The target was an ANTAR domain-containing protein.

Target sequence: MNEQLLAKTFVELADNLVADFDLIDFLRLLTDRCVTMLQQRSTRRSTVLNEQLQAALDSRVLIEQAKGKFAERRGTDMEQAFSALRGYARSHNRRLSDVARDFIDGSEPLDGLGV

Starting minibinder sequence: DPEDILKKILKVAKKILKIGKKKLKKIEKLLKKSKKIKDKKKKKKIRKFLKKFKKLRKIYLKEVKDQIKKIEKALA

All structures and outcomes here were computed, not measured in an assay.

The first design was K26F+Q67T. Binder K26, in helix 1, had no steady partner, while Q67, in helix 2, lay against target I24, R28 and T31 and hydrogen-bonded to T31. The predicted binding outlook was positive. F26 reached target L13, whereas T67 only grazed the old partners. New hydrophobic contact may have outweighed the lost hydrogen bond, though neither swap was tested alone. This became the running best.

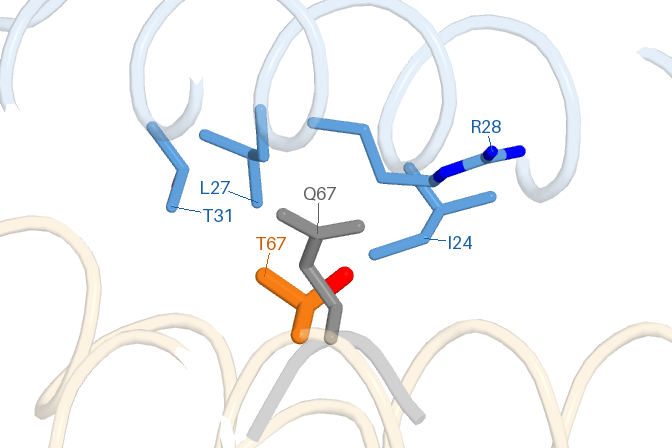
Q67T beside target I24, R28 and T31, with the old side chain gray, the new one orange and target residues blue. Throughout, dashed lines are the polar contacts of just the one model drawn; the text counts only contacts that most of the models share.

In K33E+K42F+Y60Q, binder K33 had lacked a steady contact, K42 had grazed target E3, and Y60, in helix 2, had rested on target D20, F21 and I24. The variant was predicted to bind worse and was dropped. E33 stayed free and F42 met target E3 and L6. Q60 hydrogen-bonded to the target L17 backbone but left D20, perhaps a poor exchange for an aromatic ring.

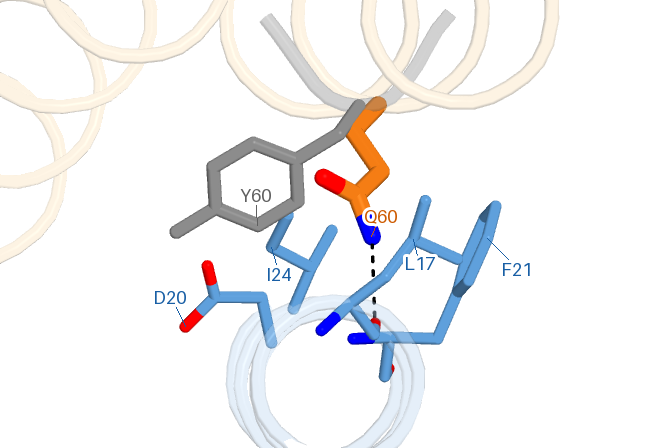
Y60Q with target L17, D20, F21 and I24.

P2V+I5H altered the start of helix 1, where P2 touched target C34, M37 and L38, and I5 touched target C34, N50, L53 and Q54. Predicted binding was flat. V2 kept the proline's partners while H5 only brushed C34, suggesting that the isoleucine's wider reach was dispensable. Neither swap was kept.

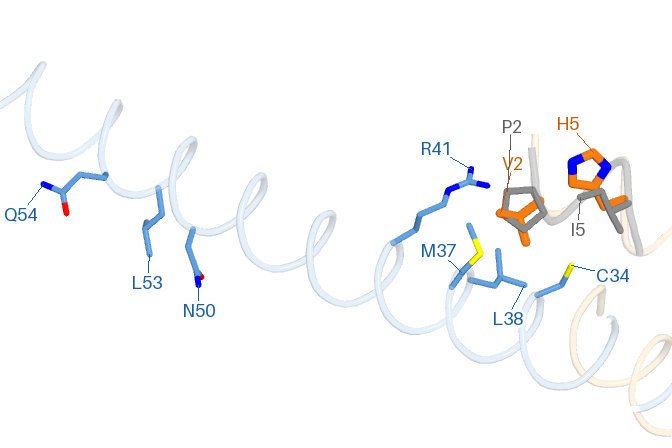
P2V+I5H near target C34, M37, L38 and L53.

K42F+I46S+F49T changed helix 2, where K42 grazed target E3, I46 touched target L6 and F10, and F49 also met F10. Modelled binding improved. F42 lay against target E3 and L6, and the smaller S46 and T49 still reached F10. The new ring may have taken over covering L6, but no swap could be credited alone. All three joined the running best.

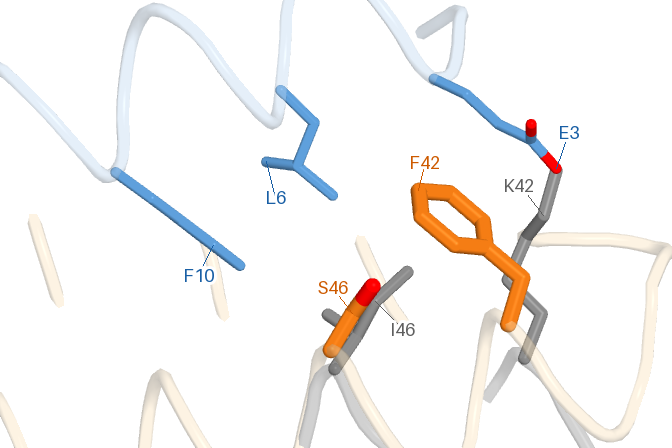
K42F+I46S with target E3, L6 and F10.

K23R+Y60Q replaced a helix 1 lysine salt-bridged to target D20 and the tyrosine on target D20, F21 and I24. The binder was predicted to hold the target far less firmly. R23 kept the bridge and added target N16, while Q60 touched target L17, F21 and I24 and bonded to the L17 backbone. Loss of the ring was a plausible cause, though the contacts did not explain the size of the fall.

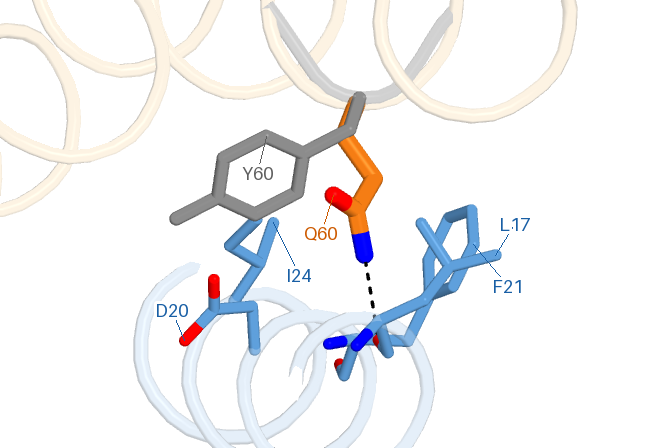
Y60Q near target L17, D20, F21 and I24, with the old binder laid onto the new pose.

Before L56D+E63L, binder L56 touched target L17 and E63 formed a salt bridge with target R28. The pair made no clear difference to computed binding. D56 still met L17, although binder F53 and R57 lost it, and L63 settled against target F21, I24 and R28. Nonpolar contact may have offset the lost bridge.

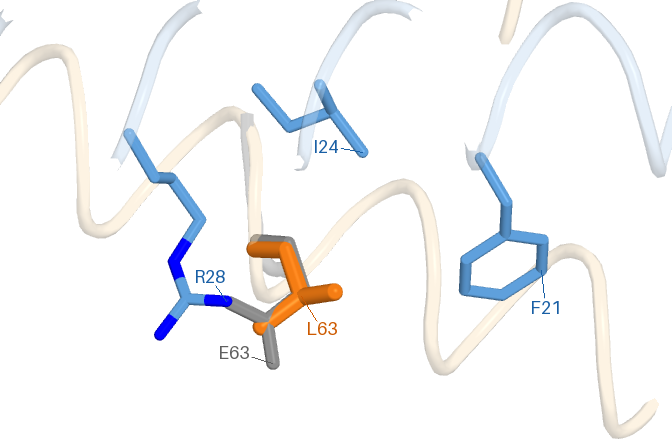
E63L with target F21, I24 and R28.

R57T+Y60Q removed an arginine that touched target L17 and paired with target D20, along with the tyrosine over target F21 and I24. The predicted outlook was negative. T57 scarcely reached L17, and Q60 again bonded to that residue's backbone. Both positions gave up D20, which may have contributed.

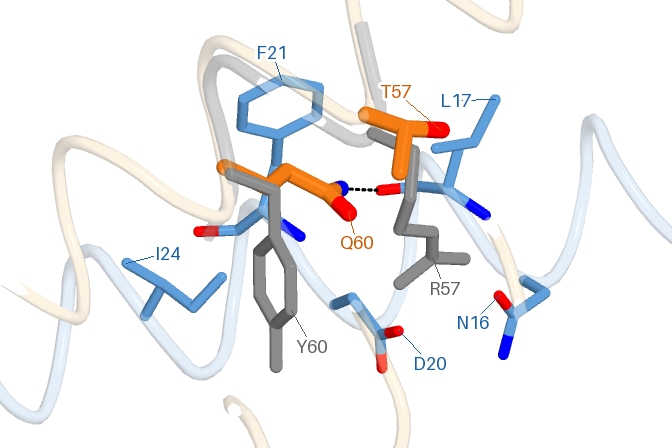
R57T+Y60Q with target L17, D20, F21 and I24.

K23R+L56D+Y60Q changed the binder residues facing, respectively, target D20, L17 and the D20/F21/I24 patch. This variant was dropped, with far worse predicted binding. R23 added target N16, D56 added target F21, and Q60 made its backbone bond. However, binder F26 lost target L13, and binder F53 and R57 lost target L17, suggesting looser hydrophobic packing.

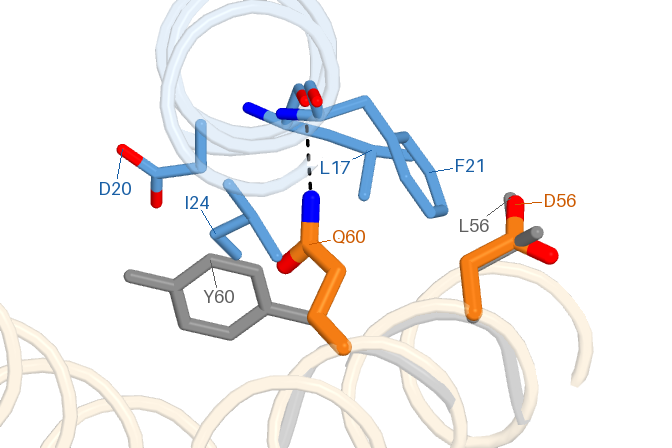
L56D+Y60Q near target L17, F21 and I24, with the binders overlaid.

In P2M+L56F+I71H, the old residues had touched target C34, M37 and L38 (P2), L17 (L56) and T31 (I71). Predicted binding was sharply down. M2 added target N50, F56 kept L17 and H71 hydrogen-bonded to T31, but binder L6 lost target T31 and V35, and binder I9 lost target L27. The larger side chains may have displaced helix 1.

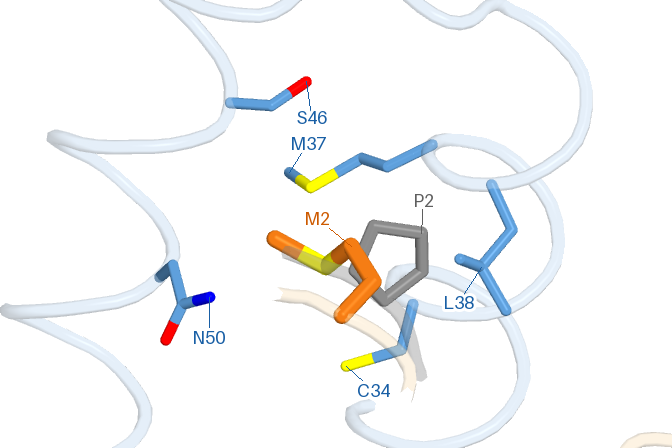
P2M near target C34, M37, L38 and N50, with the binders overlaid.

E3R+I59V involved binder E3, which brushed target L38, and I59, which rested on target F21. Modelled binding was essentially unaffected. R3 leaned on L38 and V59 retained F21, so a shorter branched side chain seemed sufficient there.

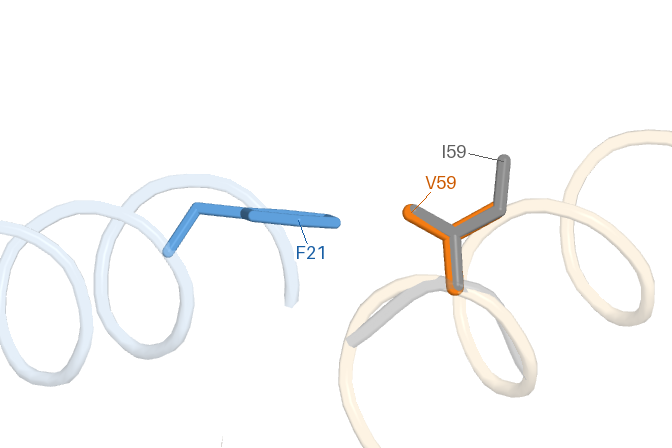
I59V beside target F21, with the binders overlaid.

P2A+K33E+L56D replaced the proline on target C34, M37 and L38, a lysine now touching target M1, and the leucine on target L17. The binder was expected to hold about as firmly. A2 and D56 kept those partners and E33 drew back from M1, suggesting that these positions were permissive.

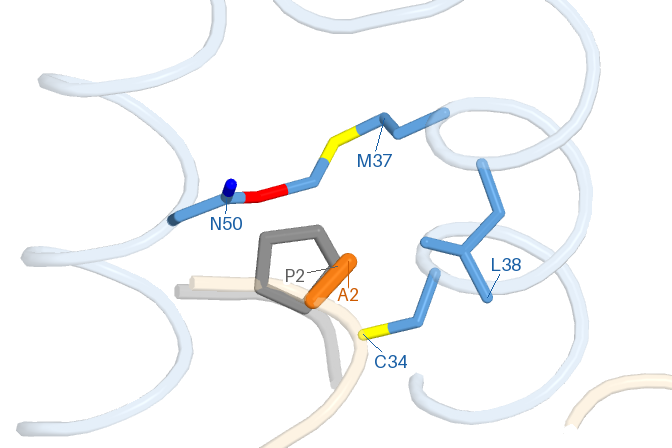
P2A near target C34, M37 and L38, with the binders overlaid.

S34A+L56D+E63L combined a swap at binder S34, which had no steady partner, with those facing target L17 and R28. It made little difference to predicted binding. A34 stayed out of contact, and L63 again traded the salt bridge for target F21, I24 and R28. Given the similar result for L56D+E63L, S34A appeared neutral.

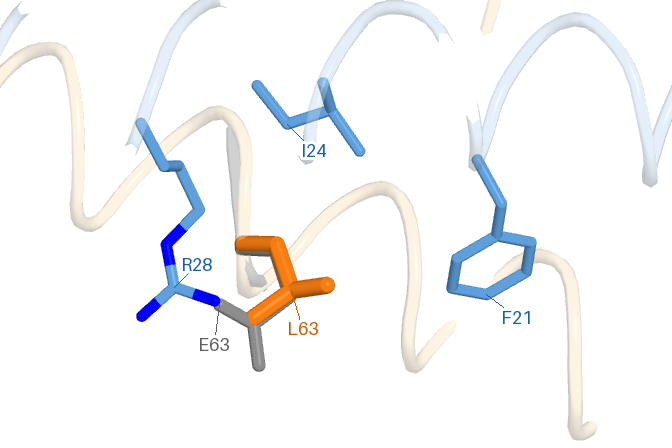
E63L near target F21, I24 and R28, with the binders overlaid.

Before L30Y+F53A, binder L30 skimmed target M1, T9 and L13, and F53, in helix 2, sat among target F10, L13, A14 and L17. The predicted outlook was strongly negative. Y30 only skimmed M1 and T9, and A53 hardly reached L17. Uncovering this hydrophobic patch was the likely cause, although a cost from Y30 could not be excluded.

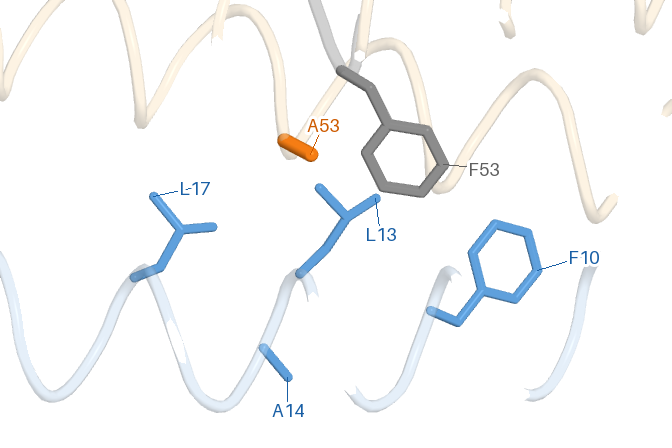
F53A with target F10, L13, A14 and L17.

F42K+Y60Q+K70R changed the ring on target E3 and L6, the tyrosine on target D20, F21 and I24, and a lysine that touched target T31 and V35 and paired with D32. The variant was predicted to bind worse and was discarded. K42 formed a salt bridge with E3, R70 kept the one with D32, and Q60 bonded to the target L17 backbone. These polar contacts apparently did not make up for the tyrosine.

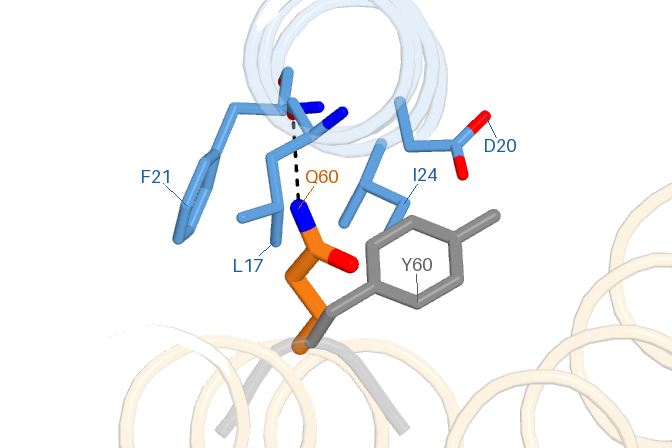
Y60Q beside target L17, D20, F21 and I24.

For F26Y+L56Q, binder F26 had lain on target T9 and L13, and L56 on target L17. Computed binding was flat. Y26 kept L13 but not T9, and Q56 kept L17, so the remaining contact seemed adequate.

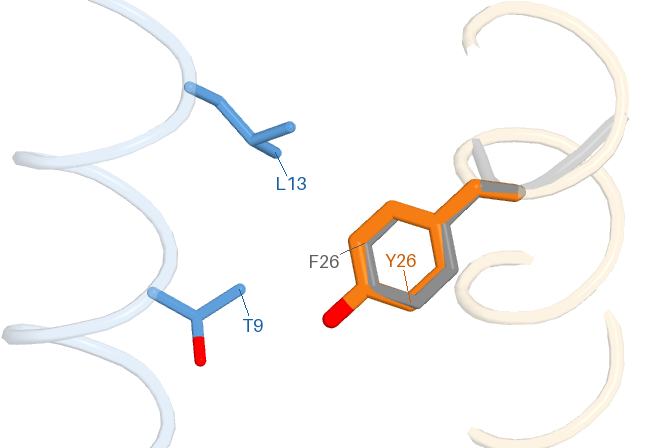
F26Y near target T9 and L13, with the binders overlaid.

D1N+E3I+F26H altered the binder's unengaged first residue, the glutamate brushing target L38, and the ring on target T9 and L13. Predicted binding was largely unaffected. N1 stayed free, I3 met L38, and H26 lightly touched target L13, D77 and E79. Small gains and losses may have cancelled.

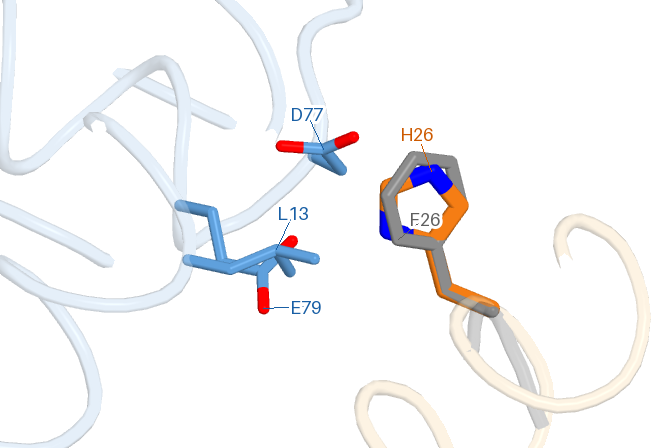
F26H near target L13, D77 and E79, with the binders overlaid.

In F26S+Y60I+I71S, the old residues had covered target T9 and L13 (F26), D20, F21 and I24 (Y60) and T31 (I71). The modelled binder held less firmly. S26 lost steady contact, I60 exchanged target I24 for L17, and S71 only grazed T31. Thinner packing at any of these sites could have been responsible.

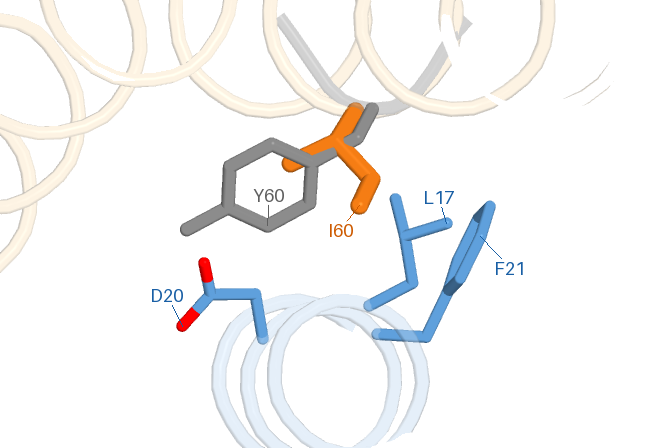
Y60I near target L17, D20 and F21, with the binders overlaid.

K23R+F42K+E63L changed the binder's salt-bridge partners for target D20 and R28, and the ring on target E3 and L6. It made no clear difference to predicted binding. R23 kept D20, K42 paired with E3, and L63 covered target F21, I24 and R28. Tolerance of K23R and F42K here pointed to Y60Q as the main liability in their earlier combinations.

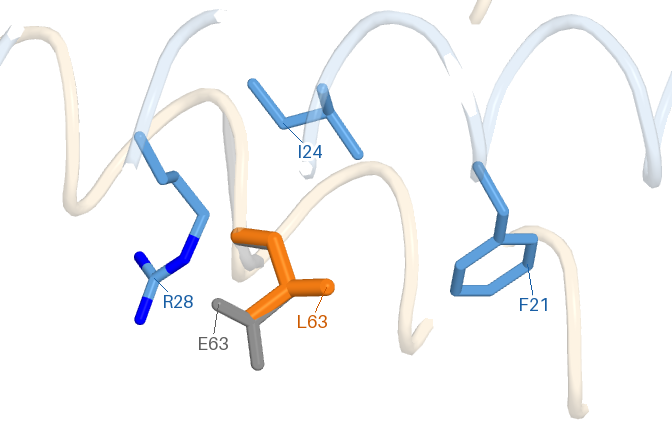
E63L beside target F21, I24 and R28, with the binders overlaid.

L50R+Y60N replaced the leucine on target F10 and the tyrosine on target D20, F21 and I24. The predicted outlook was strongly negative. R50 still touched F10, but N60 had no lasting partner. The vacated patch, a charge beside hydrophobic F10, or both may have been to blame.

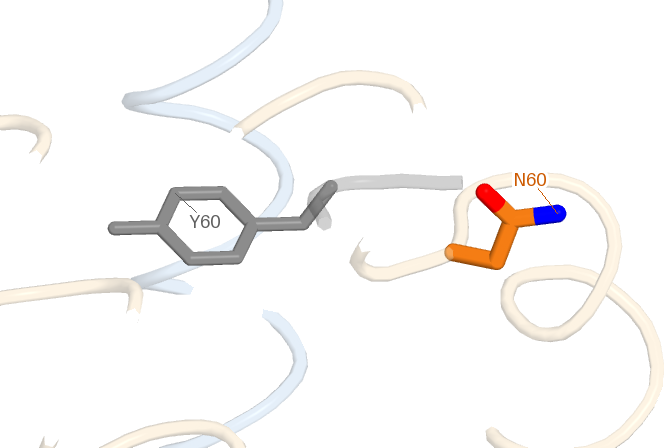
Y60N with the binders overlaid and no target residue near enough to draw.

The best design overall was K26F+K42F+I46S+F49T+Q67T, which had a confidently modelled interface and was predicted to bind better than the start.

Final sequence: DPEDILKKILKVAKKILKIGKKKLKFIEKLLKKSKKIKDKKFKKKSRKTLKKFKKLRKIYLKEVKDTIKKIEKALA

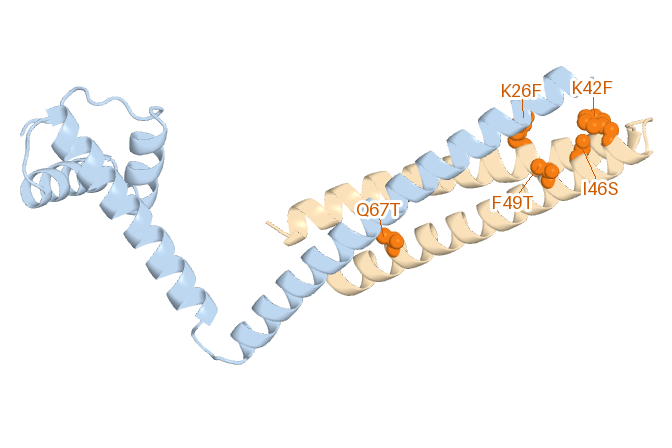
The final complex, with the target pale blue, the binder pale orange and the changed side chains as orange spheres.

The predictions favored a binder that covered the target's hydrophobic helical surface, above all with aromatic side chains at binder 53 (on target F10, L13, A14 and L17) and 60 (on target D20, F21 and I24). Aliphatic binder residues L6, I9 and I71 covered the stretch from target L27 to L38. Binder K23 and R57 supplied positive charge for target D20, as K70 did for target D32. Phenylalanines at binder 26 and 42 came with the gains, though both could be replaced in some combinations, and small polar residues sufficed at 46, 49 and 67. Binder positions 3 and 56 accepted varied chemistry, and 63 took glutamate or leucine.

The predictions disfavored every design that replaced Y60, even when glutamine added a hydrogen bond. They also argued against shrinking F53, and against adding bulk at binder 2, 56 and 71 together, although each of these lessons came from combined swaps.